The starting design is an antibody Fv that sits against helices and loops of a putative two-component system response regulator from Bacteroidota. All structures and outcomes here are computed, not measured, and real binding may differ.

Target sequence: MKNKYKIFGIDDEPSVLLIIQHYFKSKFDVKVFNKPADALANMQDGDLPDIIICDLNMPEISGAEFVGLVRSSGFFSSIPLIVLSATDSSEKKIDILNLGADDFMVKPFNPKELEARINSILRRTGKFAIESINE

Starting design: VH: QVQLVQSGAEVKKPGASVKVSCKASGYTFTRYAINWMRQAPGQGLEWMGWIVPRHGAATYADKFQGRVTFTLDTSISTAYMELSRLRSDDTAVYYCARLGFSEGRKSYWGQGTLVTVSS VL: DVVMTQSPLSLPVTLGQPASISCRSSQSLKDLLGLTFLHWYLQKPGQSPQLLIYLVSKRASGVPDRFSGSGSGTDFTLKISRVEAEDVGVYYCMQNQHIPRTFGQGTKLEIK

Predicted complex (target, then binder):
């Protein structure tokens, strides 16, 4: 069985989802969604990622709403979240971090930088895929 | 094809424990939670809890707290449910299942395991 | 716990006639990002349950279009436009919006 860390990418922009999927697919189990509700449905079904990369500004349902829901959930509250934003507003950054996002990154982004932030979070939180096999 | 195959029927005395196995095949075992339900004779379905293989975390319905334990052996794609301090009203068919619908828009249930608790 | 109450518990129906099953939750199942996690399962005689309707109104794979679901908040309905012999069994609503997940008592559909 493959035991890669799993990424959910959530963004209404197809080009962003393609970048995330293409760049990370060799190292991670990647699943992308153009609507946060579809990601939630997968999570409620027990398809849980090790980290979520979520756009802030999406039609109808914002990344802030998604962060708040994840953090208030009994099932999902510890899943690491990185928020992507088209604007570099200190006020928005503070708000989203206070809601419980673990990091914030401005678009357009460098996928290598995103990877470094993902790896940093996964190391610090001690979050592991269950592939940790005792010898 | 996705399949969940459970261990065979068990007869137990009050106060004993039972451990039911659920072997998964046809999908990546670590991708989806395994839910445990039971159905007493002539009664409806009751959710006991779930275990998320990727995280190893289990959540139990309050009614079963302290008596039920979910475990995994990912090397053989198998989930286990152990219920202790059995009572006669624990007599039921126990099911493991993927209740979800995100892939294939379908649920997958084991065949059920009858556990009979009698003196 | 969220209590799911079904009505009726026994539903004898003539072949070809419509059937309707009500499910009421003790707490509102508010939309989560536009979704309501209320589902219907069918347990045919001698079988394990199978998903029939998910997210209130979406049909599971292979489910005929004579089955439909509707509702919001606390009140949900499963409808069968024309009952067929293979529809016999026990129907359960289930919510997984709140912990623990809870099922209704079941509605036994029989051909009279």
């Amino acid at each position: 069985m493959k035991n890669k860390y799993k990424i959910f990418g959530i963004d209404d922009e197809p080009s962003v989802l393609l970048i995330i999927q293409h760049y990370f697919k060799s190292k991670f189990d990647v699943k992308v969604f153009n609507k946060p509700a579809d990601a939630l449905a997968n999570m409620q079904d027990g398809d849980l990622p090790d980290i979520i990369i979520c756009d802030l500004n999406m039609p109808e349902i914002s990344g802030a709403e998604f962060v708040g829901l994840v953090r208030s959930s009994g099932f999902f509250s510890s899943i690491p979240l990185i928020v992507l934003s088209a604007t570099d507003s200190s006020e928005k950054k503070i708000d989203i971090l206070n809601l419980g996002a673990d990091d914030f990154m401005v678009k357009p982004f460098n996928p290598k930088e995103l990877e470094a932030r993902i790896n940093s979070i996964l190391r610090r939180t001690g979050k592991f895929a269950i592939e940790s096999i005792n010898e | 094809q996705v399949q969940l195959v459970q261990s065979g029927a068990e007869v137990k005395k009050p106060g004993a424990s039972v451990k039911v196995s659920c072997k998964a095949s046809g999908y990546t075992f670590t991708r989806y939670a395994i839910n445990w339900m039971r159905q007493a004779p002539g009664q409806g379905l009751e959710w006991m809890g779930w275990i998320v293989p990727r995280h190893g975390a289990a959540t139990y319905a309050d009614k079963f707290q302290g008596r039920v334990t979910f475990t995994l052996d990912t090397s053989i794609s198998t989930a286990y449910m152990e219920l202790s301090r059995l009572r006669s009203d624990d007599t039921a068919v126990y099911y493991c299942a993927r209740l979800g619908f995100s892939e294939g828009r379908k649920s997958y249930w084991g065949q059920g395991t009858l556990v009979t608790v009698s003196s | 716990d969220v209590v799911m109450t079904q009505s009726p518990l026994s539903l004898p129906v003539t072949l070809g006639q419509p059937a309707s099953i009500s499910c009421r939750s003790s707490q509102s199942l508010k939309d989560l990002l536009g979704l309501t996690f209320l589902h219907w399962y069918l347990q045919k005689p001698g079988q394990s349950p199978q998903l029939l309707i998910y997210l209130v109104s979406k049909r599971a794979s292979g489910v005929p279009d004579r089955f439909s679901g509707s509702g919001s908040g606390t009140d949900f309905t499963l409808k069968i436009s024309r009952v067929e012999a293979e529809d016999v069994g026990v129907y359960y609503c289930m919510q997984n919006q709140h912990i623990p997940r809870t099922f209704g008592q079941g509605t036994k559909l029989e051909i009279k």

Binder residues are marked HC (heavy chain) or LC (light chain), and unmarked residues belong to the target. Numbering is sequential along each chain.

The heavy chain holds target D45 and G46 through hydrogen bonds from HC A33 in CDR-H1 and HC G100, HC F101 and HC S102 in CDR-H3. HC R31 lies near target K6 and K31, while HC R54 in CDR-H2 forms salt bridges with D29 and D50. CDR-L1 covers a nonpolar patch around target L40 and L69, and LC I99 in CDR-L3 rests on G74 and F75.

The first variant, HC A33V/G100P, is expected to weaken binding greatly. In the parent, the best design so far, these positions make backbone hydrogen bonds to target G46 and D45, respectively. The variant cannot be placed reliably. Valine adds branched bulk and proline removes a backbone NH, so either could spoil this close approach.

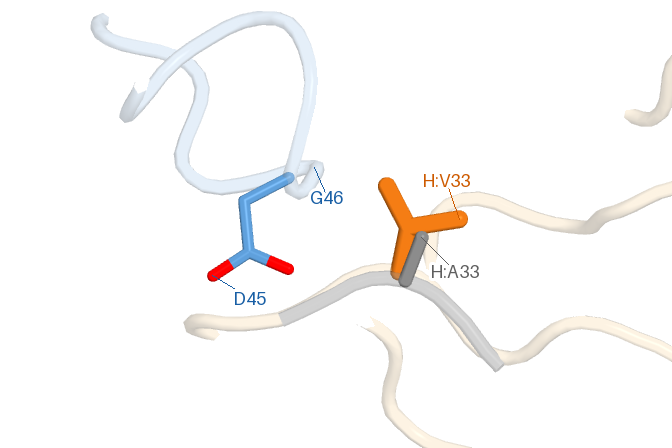
HC A33V, laid onto the parent's pose, with the old side chain gray, the new one orange and target D45 and G46 blue. Throughout, dashed lines are the polar contacts of just the one model drawn; the text follows the consensus of the predictions, so the two can differ.

The prediction for HC G100Y/G104P with LC L33F is much poorer binding. Originally HC G100 bonds to D45, HC G104 has no lasting contact, and LC L33 nestles among P36, A37, L40, I61, F66 and L69. No dependable pose emerges afterward. The rings may crowd the interface, or proline may distort CDR-H3.

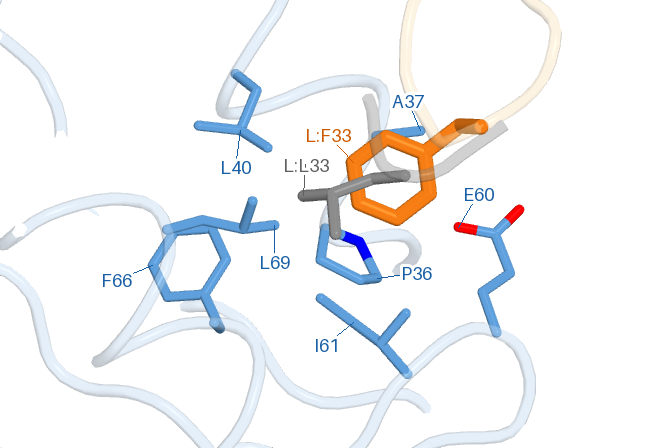
LC L33F with target residues including P36, L40, I61, F66 and L69.

Compared with the parent, HC F101I with LC L33Y produces roughly equivalent predicted binding. The pose shifts: LC Y33 leaves the leucine's nonpolar patch for E65, and HC I101 touches A41 in place of the backbone bond to D45. New contacts, including a salt bridge from HC R31 to D47, may compensate. The parent is kept.

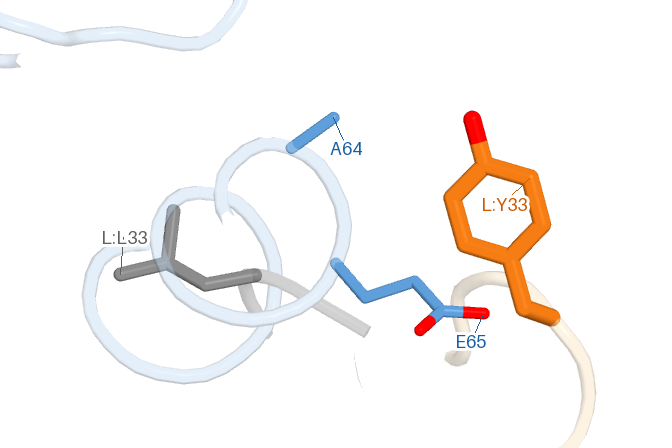
LC L33Y near target A64 and E65, with the parent laid onto the new pose.

With HC R31K/A33V/S102G applied, modelled binding is sharply reduced. Lysine keeps a positive charge at a position facing target K6 and K31, valine again enlarges the residue bonded to G46, and glycine removes a serine side chain that engages N42 and D45. Without a trustworthy pose, the new contacts are unknown, and no single replacement can be blamed.

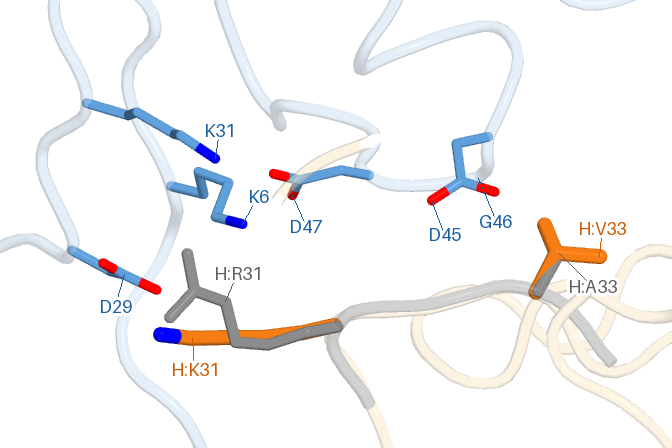
HC R31K/A33V with target K6, D29, K31, D45, G46 and D47.

With the parent as the baseline, HC T30D/G104P/S107D with LC K30E lowers predicted affinity. HC position 30 only grazes N3 before and after, and the other sites make no stable contact. Elsewhere, HC G100 loses its bond to D45 and HC Y32 leaves D47, although HC A33 gains a backbone bond to D45. An indirect effect on loop shape is plausible.

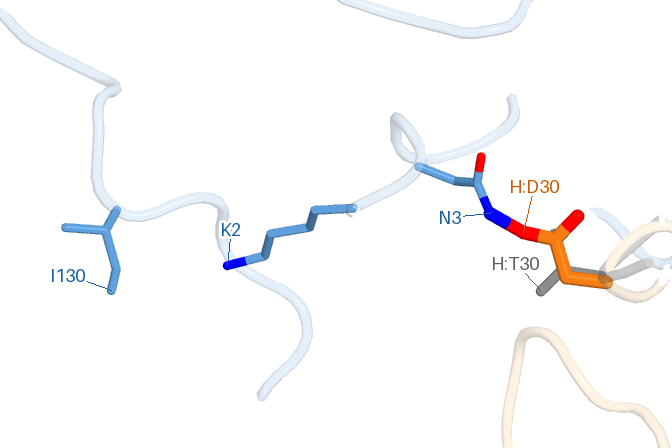
HC T30D with target K2, N3 and I130.

The computed outcome for HC P53T/S102R places it far below the parent. HC P53 has no regular target partner, whereas HC S102 fits against N42 and hydrogen-bonds to D45. The variant's placement is uncertain. Arginine could complement an aspartate in charge but may be too long here, and losing proline may loosen CDR-H2.

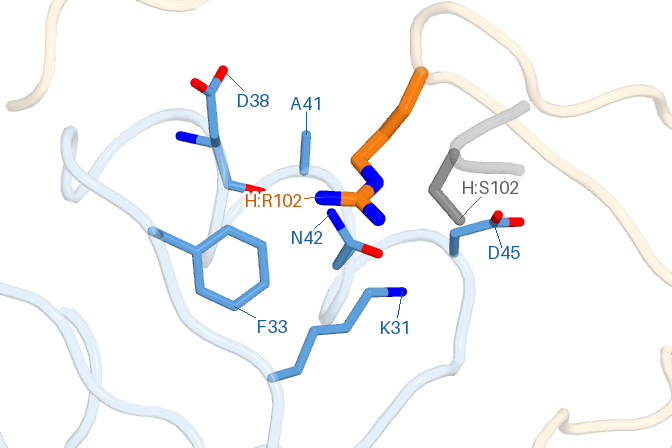
HC S102R, laid onto the parent's pose, with target residues including A41, N42 and D45.

LC L35Y/F37I is expected to weaken binding. In the parent, these residues together cover A37, L40, A41 and Q44 on a target helix. In the shifted pose, LC Y35 bonds to the E60 backbone and lies against I61, E65 and L69, while LC I37 retains only Q44. LC L33 also leaves P36 and A37, and HC E103 loses its salt bridge to K31. The gains apparently do not repay these losses.

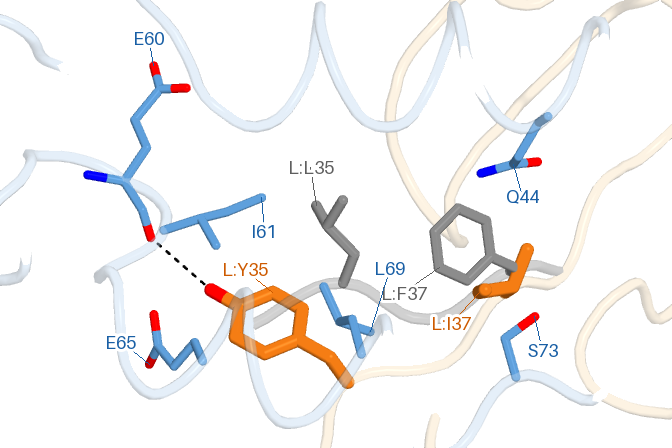
LC L35Y/F37I near target Q44, E60, I61, E65 and L69, with the parent laid onto the new pose.

For HC R31D/A33G with LC N96S, the prediction is improved binding. HC D31 turns a like-charge encounter with K6 into a salt bridge, though it now lies near the acidic D29 and D47. HC G33 bonds to the backbone of D45 instead of G46, perhaps helped by losing the methyl group. LC S96, like the asparagine before it, only brushes the target. All three replacements pass into the new parent.

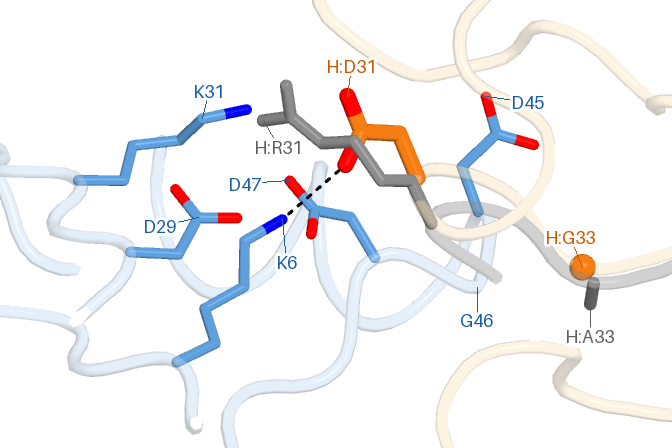
HC R31D/A33G with target K6, D29, K31, D45, G46 and D47.

Set against this parent, HC S107D with LC I99P gives tighter predicted binding. HC position 107 still has no steady partner, and LC P99 keeps the isoleucine's contacts with G74 and F75. Around them, HC W47 gains F75 and HC W50 gains F76, suggesting that the compact proline helps this target loop settle against the tryptophans. HC Y32 also meets D45, although CDR-H3 gives up some contacts there. Both replacements are carried forward, their separate contributions unknown.

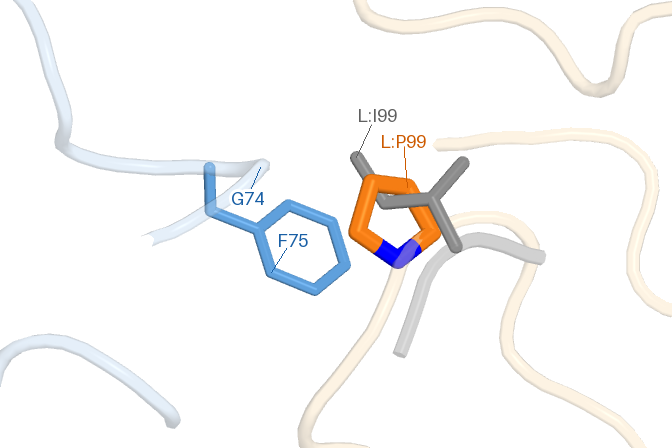
LC I99P with target G74 and F75.

Once HC R54K/S102D and LC P99V are applied, expected binding falls steeply. HC K54 keeps the bond to the K4 backbone but loses arginine's salt bridge to D29. HC D102 retains its backbone bond to D45, yet sets a negative charge where serine offered a hydrogen bond. LC V99 still touches G74 and F75. The lost charge pair and added repulsion are both likely costs.

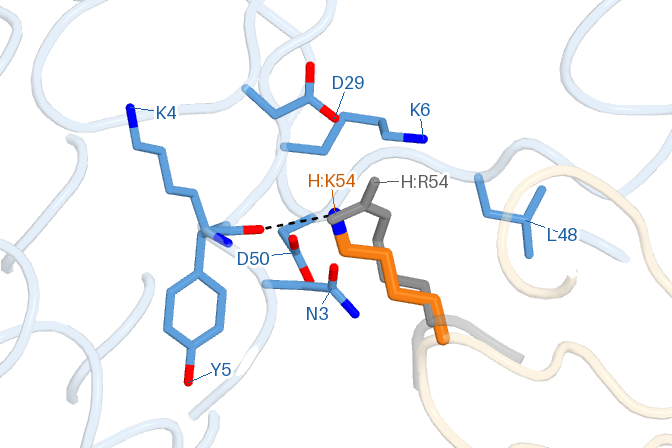
HC R54K with target residues including K4, K6, D29 and D50.

Relative to the parent, HC R54A/L99R with LC F37M/P99L greatly lowers computed affinity. No reliable pose is found. Alanine cannot reproduce the reach of HC R54 to K4 and D29, and a charged side chain replaces HC L99, which only skims D45. The light chain replacements alter residues resting on L40 and Q44 and on G74 and F75, so several explanations are possible.

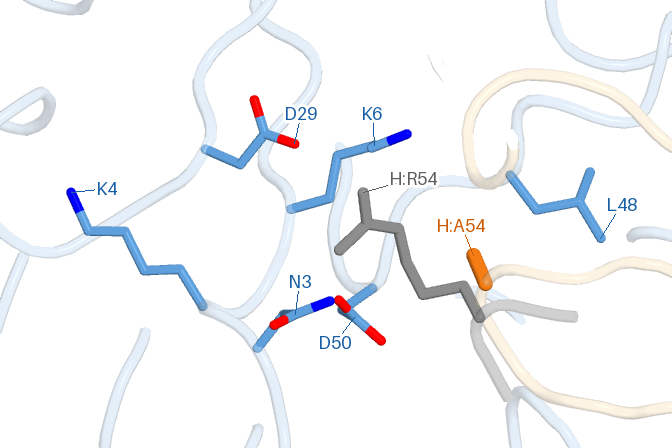
HC R54A with target N3, K4, K6, D29, L48 and D50.

Prediction places HC G100A with LC K30E/D31N about level with the parent. HC A100 grazes D45, as the glycine does in this parent, LC position 30 remains without a steady contact, and LC N31 gains only a faint touch on L40 and L69. LC L32 trades L69 for E65, and some heavy chain contacts with D45 disappear at little apparent net cost. The replacements are not retained.

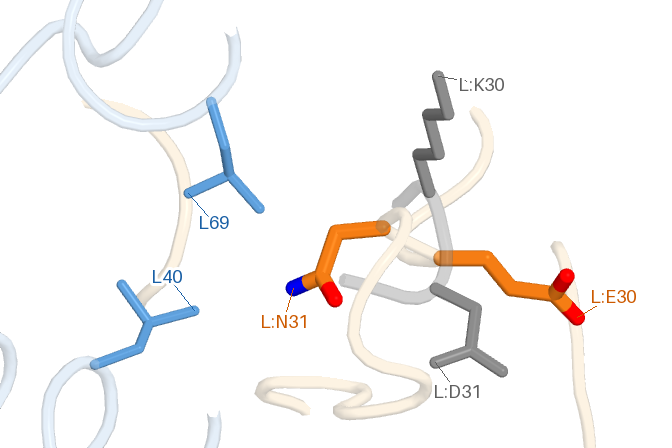
LC K30E/D31N with target L40 and L69.

HC F101G with LC F37S is expected to weaken binding severely. In the parent, HC F101 bonds to D45 through its backbone and LC F37 lies against L40 and Q44. The variant has no convincing placement. Glycine may make CDR-H3 too flexible, while the small, polar serine cannot cover the helix as a ring does.

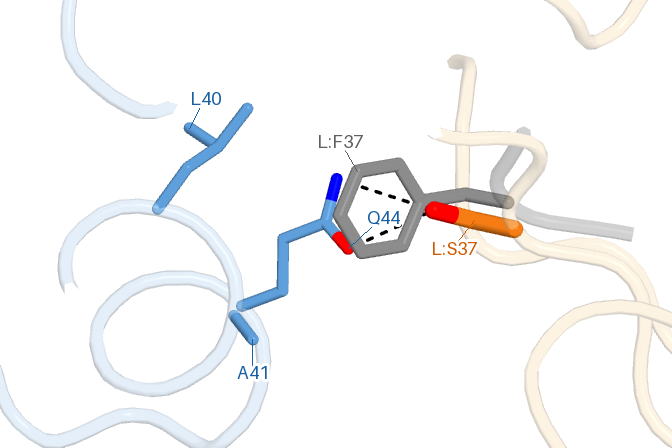
LC F37S with target L40, A41 and Q44.

The computed verdict on HC G33A with LC S96N is much poorer binding. Both restore starting residues. Alanine moves the backbone bond from D45 back to G46 and presses against that glycine. LC N96 goes from slight contact to a backbone hydrogen bond with Q44, but HC W50 loses its packing on Q44 and LC R101 loses a hydrogen bond to it. At least one of the smaller residues therefore seems to matter, even with HC D31 present.

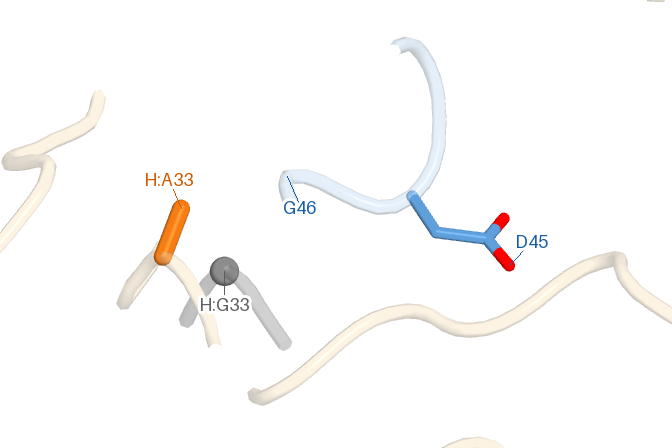
HC G33A with target D45 and G46.

In comparison with the parent, HC T30L/A57E/R105K with LC Q97E yields tighter modelled binding. HC L30 now packs against N3, which threonine scarcely reaches. HC position 57 still lacks a stable contact, HC position 105 still only skims D45, and LC position 97 stays at the fringe of Q44 and F75. Leucine's reach may help, but the contacts explain little else. This variant becomes the parent.

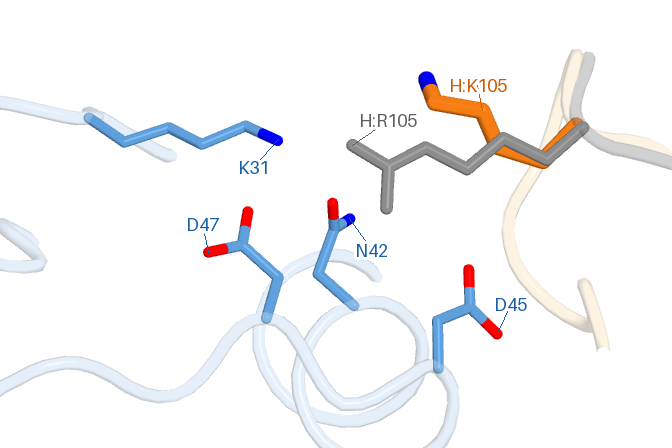
HC R105K with target K31, N42, D45 and D47.

With HC D31R and LC P99I in place, predicted binding is greatly reduced. The restored arginine exchanges the salt bridge with K6 for a like-charge approach. LC I99 contacts G74 and F75 just as proline does, and LC L32 loses L40. Charge reversal is the most visible explanation, although the isoleucine may contribute. Neither replacement is kept.

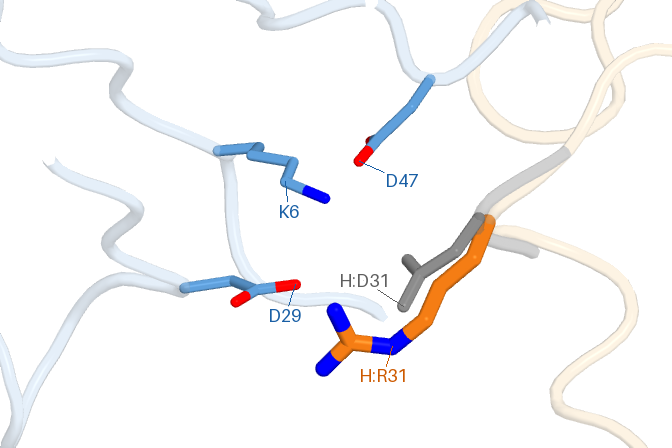
HC D31R with target K6, D29 and D47.

The best design overall carries HC T30L/R31D/A33G/A57E/R105K/S107D and LC N96S/Q97E/I99P. Its interface is modelled with confidence, and it is predicted to bind far better than the starting design.

Final design: VH: QVQLVQSGAEVKKPGASVKVSCKASGYTFLDYGINWMRQAPGQGLEWMGWIVPRHGEATYADKFQGRVTFTLDTSISTAYMELSRLRSDDTAVYYCARLGFSEGKKDYWGQGTLVTVSS VL: DVVMTQSPLSLPVTLGQPASISCRSSQSLKDLLGLTFLHWYLQKPGQSPQLLIYLVSKRASGVPDRFSGSGSGTDFTLKISRVEAEDVGVYYCMQSEHPPRTFGQGTKLEIK

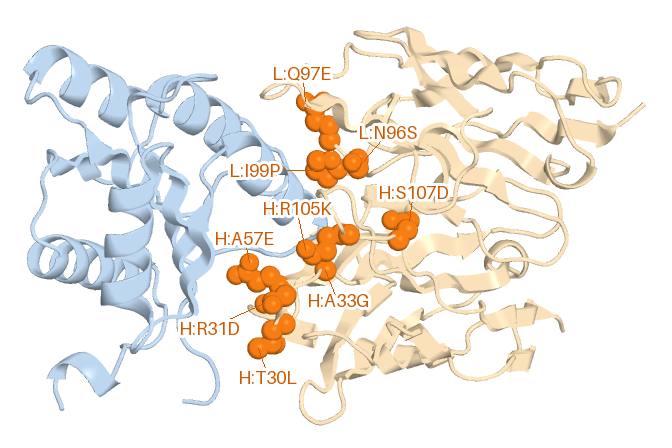
The final complex, with the target pale blue, the binder pale orange and side chains that differ from the start as orange spheres.

The predictions favor a binder that approaches target D45 closely, with glycine at HC 33, a backbone bond from HC 101 and a small, neutral hydrogen-bonding serine at HC 102. Beside this center they favor matched charges: aspartate at HC 31 for K6 and arginine at HC 54 for D29. Nonpolar packing completes the interface, with leucine at LC 33 in the patch around L40, phenylalanine at LC 37 along the helix, and LC P99, HC W47 and HC W50 around F75. Leucine at HC 30 and a small residue at LC 96 also accompany gains.

Because the replacements come in groups, each preference is an inference. On that basis, the predictions argue against valine at HC 33, proline at HC 100 or HC 104, a large ring at HC 100, positive charge at HC 31 and either charge at HC 102, and against giving up HC R54 or the ring of LC F37.